# Interface mutations in a minibinder against a DUF995 domain-containing protein

The target was a DUF995 domain-containing protein from unclassified Alphaproteobacteria.

Target sequence: MQTKKQMTVAMIAMLGVIALDSNVAAQQKFQKLSGAQIQARFPGMELTDEAHWGEVLERNGTLTITSMGHKSVGKWRIQKNQLCLETGGEPGGGCYEVWLSGRNVELRSQASTTPMEAVLQKPALGR

Starting binder sequence: PPPPSPEEEEEEERERTYRLLDAIMENVPPNQRLEAIQRAIANAESEIAREALIAFLKEYLREQQ

Folding the sequences together gives this model.
């Protein structure tokens, strides 16, 4: 199948130094996800504030929660185009509209005027 | 430039798949979307793409009820 590519590593090294950061502000707008888009993007991934909490959406519907160093288990599902989280006694339970910009997530609900902010990423290894 | 890591390759694959699904929902008439999604699944080049497309289709069908 594969043709061995005889790419010289030295040429690549010379060009890698000039790589520019092309962060484009056009990715700052949040877009609301449908339930199908949530189902495509969220299973197997982690929602986290990168500091205090993380919630892994297991593909079987289990929610694995780490908050302030404590672990617990809940459930997640999609209902009426919303991400519904069952967190037990942990904060953040309920059903949310999912708004996405790049990897930045806002969970929006009628229960609060301030959306819950998170990052969508691969689960951290070793936790 | 150094070659992309396995993690970067997976992310690029997911991004391509998400763009395909967005294009289907934006450009394909509603009565043709199911067929377009099924064709995308049949043509998926990787398990990462196939899994995302199937997950999308399952929920899409639930939403149609």
């Amino acid at each position: 199948m594969q043709t061995k590519k005889q790419m010289t590593v030295a040429m690549i090294a010379m060009l890698g130094v000039i790589a520019l950061d092309s962060n484009v502000a056009a990715q700052q707008k949040f877009q609301k996800l449908s339930g199908a888009q949530i189902q495509a993007r969220f299973p197997g991934m982690e929602l986290t504030d990168e500091a205090h909490w993380g919630e892994v959406l297991e593909r079987n519907g289990t929610l694995t929660i780490t908050s302030m160093g404590h672990k617990s288990v809940g459930k997640w599902r999609i209902q009426k185009n919303q991400l519904c989280l069952e967190t037990g006694g942990e904060p953040g339970g309920g059903c949310y509209e999912v708004w996405l910009s790049g990897r930045n997530v806002e969970l929006r609900s009628q229960a609060s005027t301030t959306p819950m902010e998170a990052v969508l990423q691969k689960p951290a290894l070793g936790r | 430039p150094p070659p992309p890591s396995p993690e970067e390759e997976e992310e690029e694959e997911r991004e391509r798949t998400y763009r395909l699904l967005d294009a289907i929902m934006e450009n394909v008439p509603p009565n043709q979307r199911l067929e377009a999604i099924q064709r995308a699944i049949a043509n998926a080049e990787s398990e990462i793409a196939r899994e995302a497309l199937i997950a999308f289709l399952k929920e899409y069908l639930r939403e149609q009820q």

Every structure and outcome here reflects a computed view of the interface, not a laboratory measurement.

## Binder helices 1 and 3

The binder with Tyr18Leu was predicted to be a weaker hit than the starting design, which served as the reference. Tyr18, in binder helix 1, had rested against target Arg41, whereas the mutant could not be placed reliably on the target. An aromatic ring offers arginine a flat face, which branched leucine presumably could not supply.

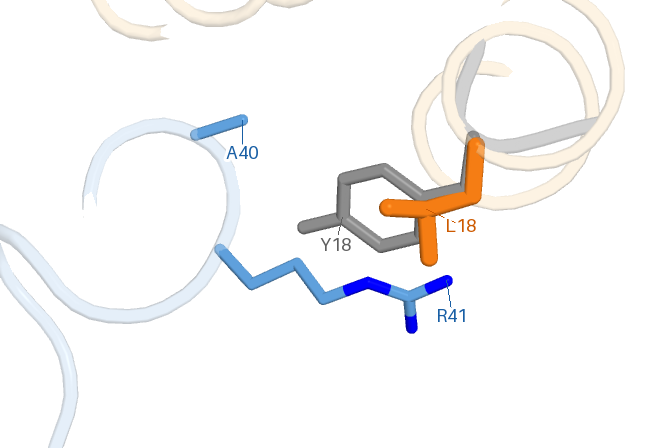
Tyr18Leu overlaid on the earlier pose, with the old side chain in gray, the new one in orange, and target Ala40 and Arg41 in blue. Dashes in these pictures mark polar contacts in a single prediction; the text goes by what most predictions agree on, which may be fewer bonds.

With Tyr18Ala and Glu59Met, the modelled association seemed to deteriorate. Alanine removed the ring beside target Arg41, while methionine replaced a helix 3 glutamate that had lain against target Gly35, Ala36, Gln39 and Ile78. No dependable binding mode emerged, and the effects of the two mutations could not be separated.

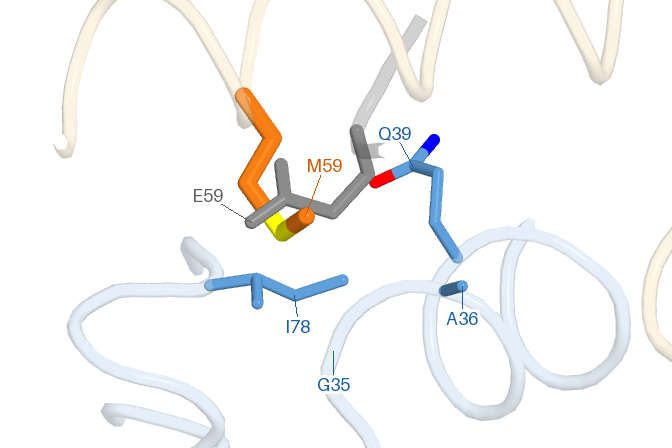
Glu59Met beside target Gly35, Ala36, Gln39 and Ile78.

The binder was changed by Glu10Trp and Ala55Val, and predicted binding was impaired. Glu10 in helix 1 had formed a salt bridge with Lys122 in a target loop, which neutral tryptophan cannot do. Valine added branching where Ala55, in helix 3, had met target Gln39. Either change may have left the binder's position uncertain.

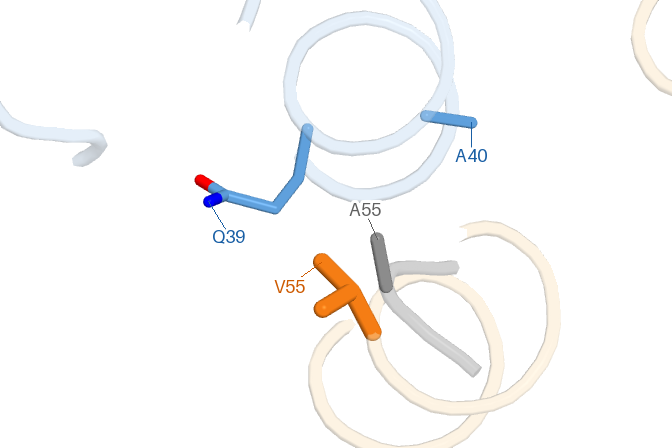
Ala55Val with target Gln39 and Ala40.

Phe56Ser and Glu63Trp were evaluated together and gave a looser predicted binder than the reference. In helix 3, Phe56 had covered target Ala36, Gln37 and Ala40, and Glu63 had hydrogen-bonded to the backbone of target Gly35 and Ala36. The mutant lacked both the ring and the carboxylate, and it adopted no well-defined orientation.

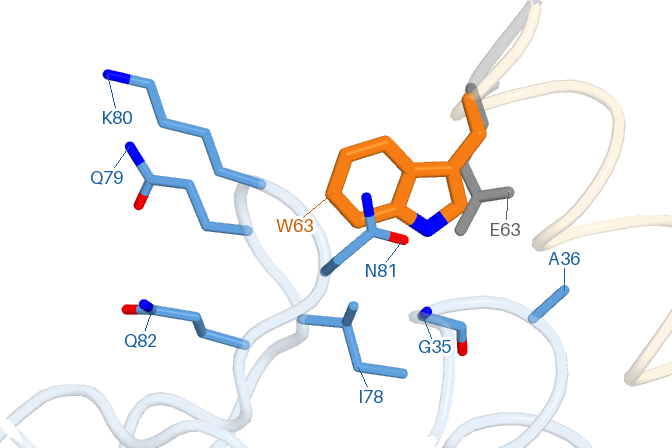
Glu63Trp on the earlier pose, near target Gly35, Ala36 and Ile78 to Gln82.

When Glu7Ile and Glu59Leu were present, the binder's computed hold loosened. Glu7 in helix 1 had touched target Lys122, and binder Glu59 had sat by the start of the target helix at Gly35. Both settings generally suit a negative charge, so hydrophobic replacements may have fitted poorly, although their contacts could not be established.

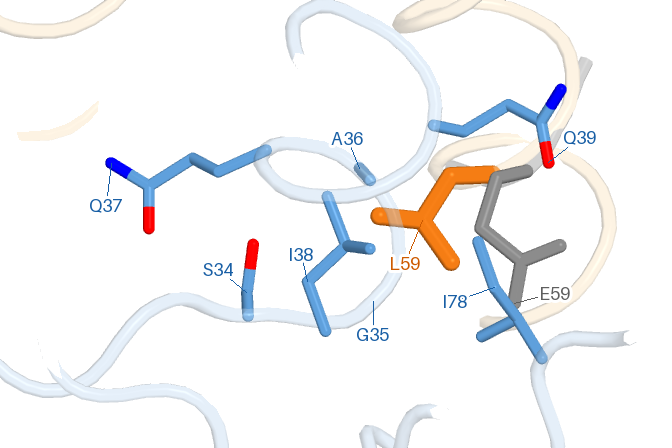
Glu59Leu on the earlier pose, with target Ser34 to Gln39 and Ile78.

Glu10Tyr with Tyr18Ser pushed predicted binding downward. The pair removed the charge that had engaged target Lys122 and the ring that had leaned on target Arg41. The new tyrosine apparently did not compensate, and the complex was poorly defined. The starting design remained the reference.

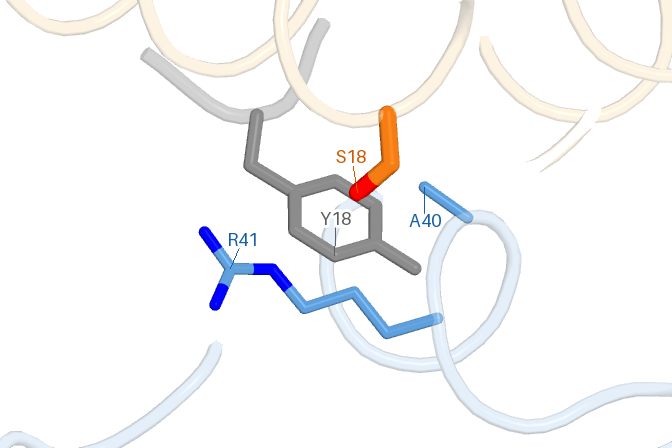
Tyr18Ser next to target Ala40 and Arg41.

## The target strand at Ile78 and the neighbouring helix

The Arg62His mutant was a weaker predicted hit than the reference. Arg62, in binder helix 3, had donated a hydrogen bond to the backbone of Ile78 in a target strand. Histidine is shorter and mostly uncharged, so it plausibly could not span that distance, but the mutant's placement was too uncertain to confirm this.

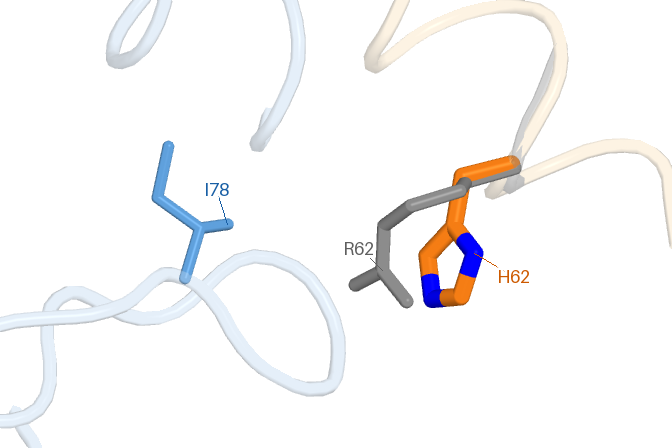
Arg62His superimposed on the earlier pose, with target Ile78.

With Tyr18Met, association appeared to weaken in the prediction, and no trustworthy arrangement of the chains was found. Methionine is hydrophobic and flexible enough to adapt to many surfaces. Together with the leucine result, this suggested that target Arg41 called for more than a greasy neighbour.

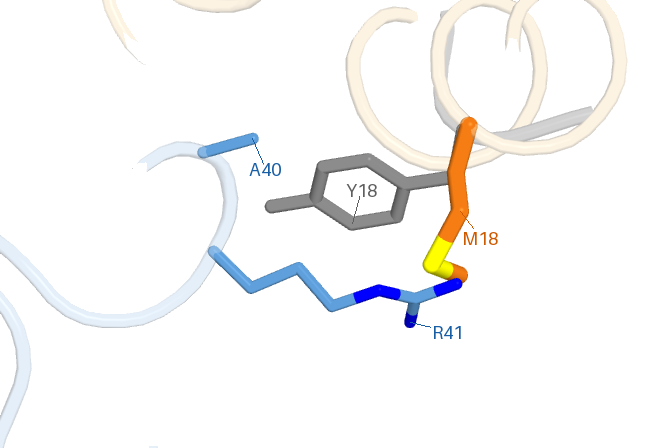
Tyr18Met on the earlier pose, beside target Ala40 and Arg41.

Pro1Val and Tyr18Trp were introduced, and what followed was an impairment of computed binding. Pro1, in the binder's terminal loop, had made no persistent target contact. Tryptophan kept position 18 aromatic, yet the mutant found no clear seat. Its fused rings may have been too large beside target Arg41, although the mutation was not tested alone.

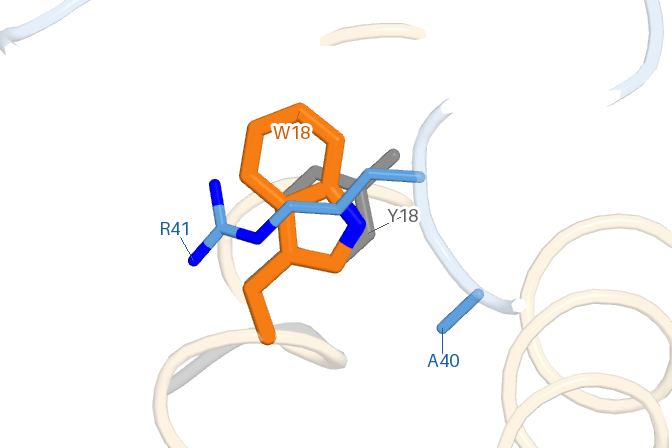
Tyr18Trp overlaid on the earlier pose, with target Ala40 and Arg41.

Evaluated next, Phe56His yielded a binder expected to be looser than the reference. The phenyl ring had lain across target Ala36, Gln37 and Ala40, and the mutant could not be positioned with confidence. Histidine retains a ring but is smaller and more polar, probably a poorer match for the alanine methyl groups.

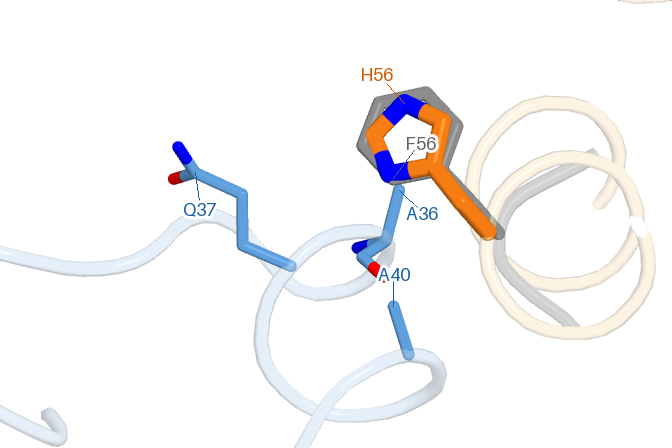
Phe56His on the earlier pose, facing target Ala36, Gln37 and Ala40.

With Ala55Phe in place, the binder's hold was predicted to loosen. The methyl group of binder Ala55 had fitted against target Gln39, and no settled complex was obtained with phenylalanine. Limited room between the helices would explain this and would also agree with the earlier mutant containing Ala55Val.

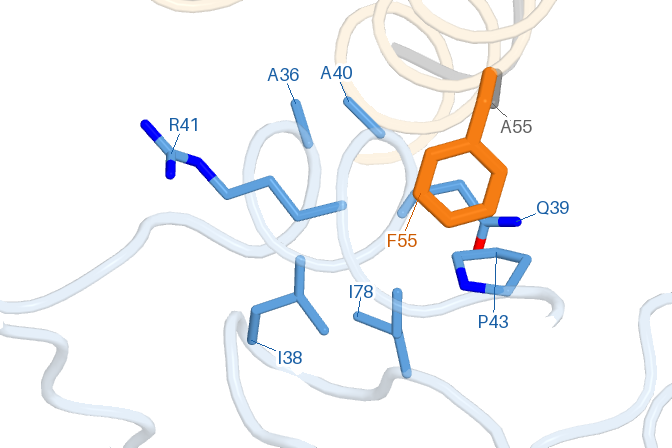
Ala55Phe on the earlier pose, amid target Ala36, Ile38 to Arg41, Pro43 and Ile78.

Phe56Asn drove modelled binding down. A short polar amide replaced the broad surface that had covered target Ala36, Gln37 and Ala40, and the binding mode became indeterminate. Like histidine and serine at this position, asparagine was probably too small and polar for the patch.

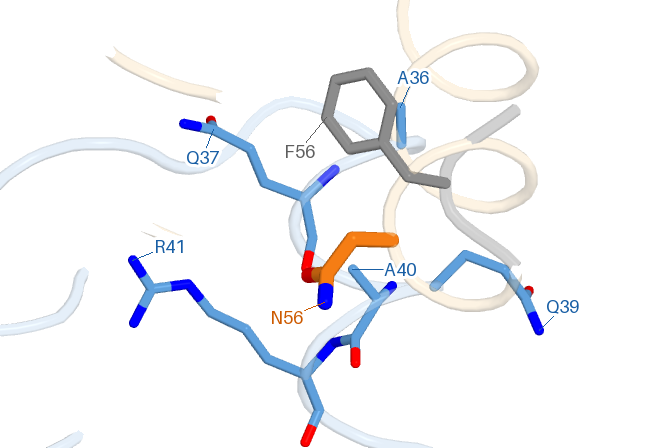
Phe56Asn on the earlier pose, with target Ala36, Gln37 and Gln39 to Arg41.

The binder carrying Glu7Ala and Ala55Gln was computed to be a weaker hit than the reference. Alanine shortened the side chain that had reached target Lys122, while glutamine lengthened the one facing target Gln39. Crowding at position 55 was again possible, but the paired mutations and an unresolved geometry left the cause open.

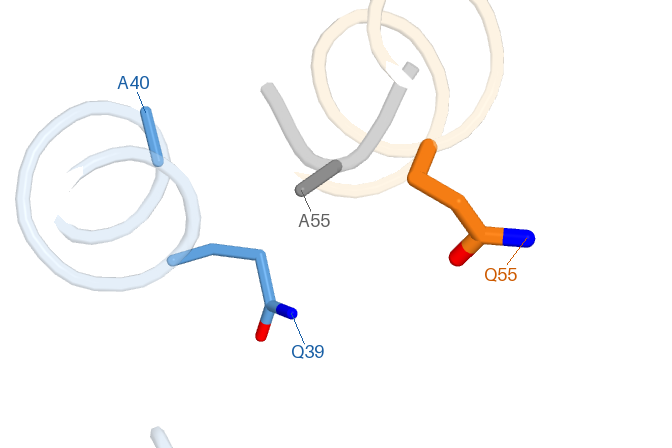
Ala55Gln near target Gln39 and Ala40.

## The surface around target Ala40 and Arg41

With Tyr18Asp, the predicted association seemed to deteriorate. Aspartate might in principle pair with target Arg41, but no credible complex emerged to show such a bridge. In the reference, that arginine already had an acidic partner in binder Asp22, so another carboxylate may have offered less than the lost ring.

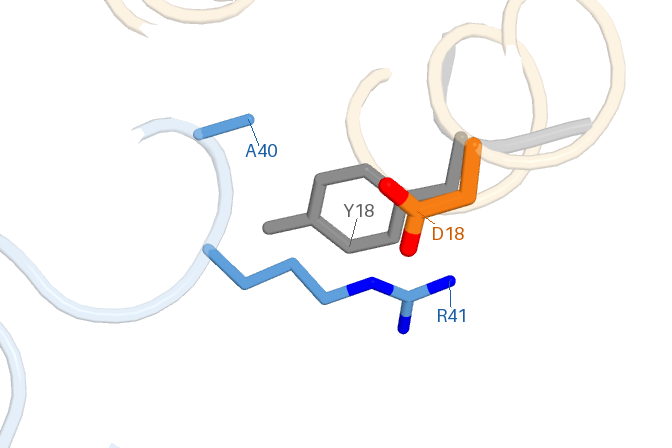
Tyr18Asp superimposed on the earlier pose, beside target Ala40 and Arg41.

The binder was altered by Pro2Glu together with Tyr18Asp, and modelled binding was impaired. Binder Pro2 lay in a loop with no lasting target contact, and adding a charge there did not restore a defined complex to the aspartate mutant. None of the mutations so far was carried forward.

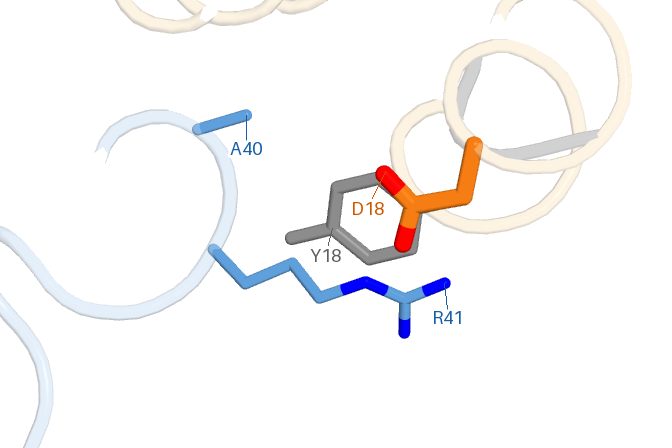
Tyr18Asp from the paired mutant on the earlier pose, with target Ala40 and Arg41.

Ala52Ile was evaluated, and the result was a far tighter predicted binder than the reference. Ala52, in binder helix 3, had only grazed target Ala40, whereas isoleucine packed against it. Farther along the helix, binder Glu63 gained packing against target Gly35. The larger nonpolar side chain probably filled a gap and helped seat the helix. This mutant became the reference.

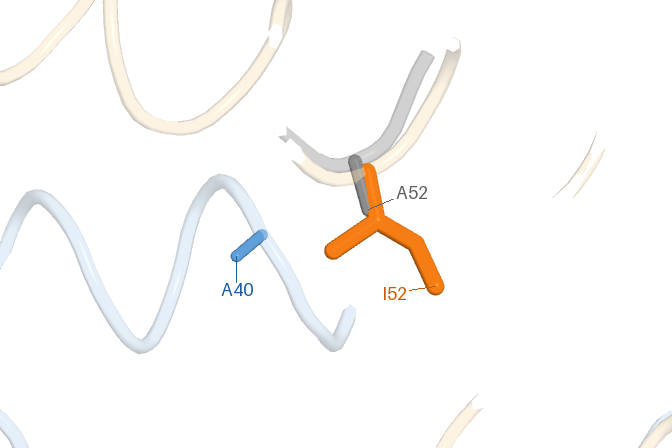
Ala52Ile next to target Ala40.

Once Tyr18Glu and Glu59Ile were added to the new reference, the computed hold loosened greatly. An acid replaced the ring beside target Arg41, and a branched hydrocarbon replaced the glutamate against target Gly35, Ala36, Gln39 and Ile78. The mutant had no reliable orientation, and the share of each mutation was unknown.

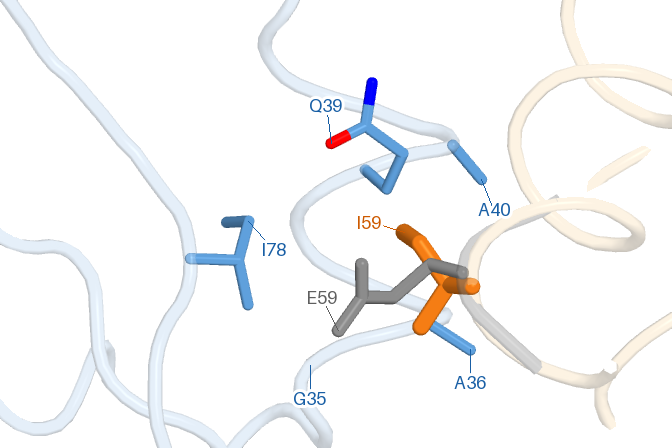
Glu59Ile on the earlier pose, with target Gly35, Ala36, Gln39, Ala40 and Ile78.

Tyr18Ser with Glu59Tyr sent predicted binding sharply downward. Serine offered little surface to target Arg41, and tyrosine put a bulky neutral ring where glutamate had met the start of the target helix. Even with Ile52 present, the binder could not be located dependably, and the Ala52Ile mutant remained the reference.

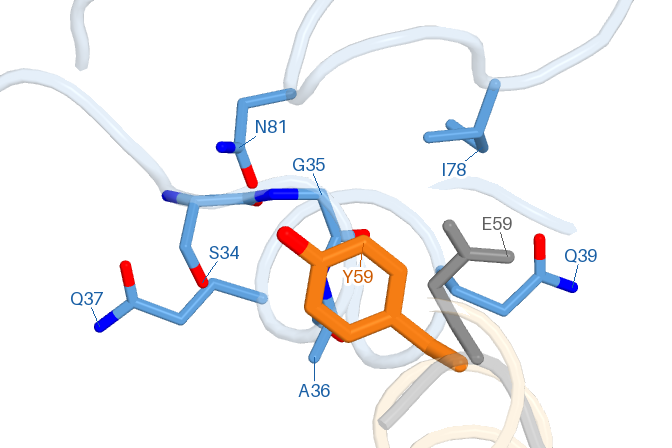
Glu59Tyr on the earlier pose, among target Ser34 to Gln37, Gln39, Ile78 and Asn81.

The binder with Tyr18Phe and Asn31Glu was predicted to be a far stronger hit than the reference. Phe18 lay against target Ala40 as well as Arg41. Binder Arg14 gained a hydrogen bond to the backbone of target Arg41 and packing against target Met45, while binder Ile52 no longer packed against Ala40. Position 31, in binder helix 2, had no consistent target contact before or after. Removing the hydroxyl may have let the ring and helix 1 settle more favorably, but an indirect effect of Glu31 could not be excluded. Both mutations were kept.

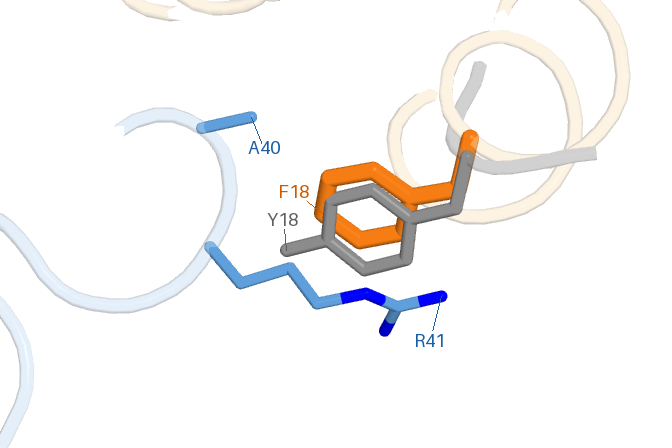
Tyr18Phe with target Ala40 and Arg41.

## The whole interface

The best design combined Tyr18Phe, Asn31Glu and Ala52Ile. It was predicted to bind far better than the starting design, and its interface was modelled with confidence.

Final binder sequence: PPPPSPEEEEEEERERTFRLLDAIMENVPPEQRLEAIQRAIANAESEIAREILIAFLKEYLREQQ

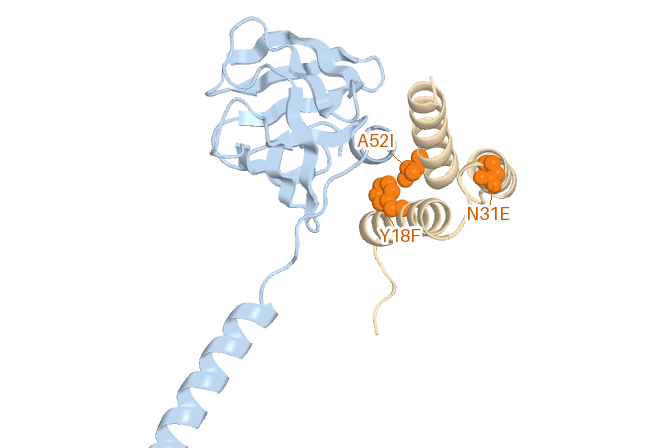
The whole final complex, with the target in pale blue, the binder in pale orange and side chains that differ from the start as orange spheres.

The predictions favored a binder that covered the target helix from Gly35 to Arg41 with closely sized nonpolar side chains. This meant a six-membered aromatic ring at binder position 18, phenylalanine at 56 and a small alanine at 55. Isoleucine at 52 gave the only gain attributable to a single mutation, although its packing against target Ala40 did not persist in the final design.

Polar contacts surrounded this patch in the favored design. Binder Glu59 and Glu63 met the start of the target helix, and Arg62 reached the backbone of target Ile78. In helix 1, Glu10 paired with target Lys122, Arg14 engaged target Arg41 and Met45, and Asp22 hydrogen-bonded to target Gln37. Among these binder residues, only Arg62 was tested alone. The glutamates were changed only alongside other positions, and Arg14 and Asp22 were never varied, so the case for keeping them was less direct.

The predictions argued against aliphatic, small or acidic residues at binder position 18, and possibly tryptophan. They also disfavored added bulk at 55, smaller polar residues at 56, histidine at 62 and, more tentatively, hydrophobic replacements for the interface glutamates.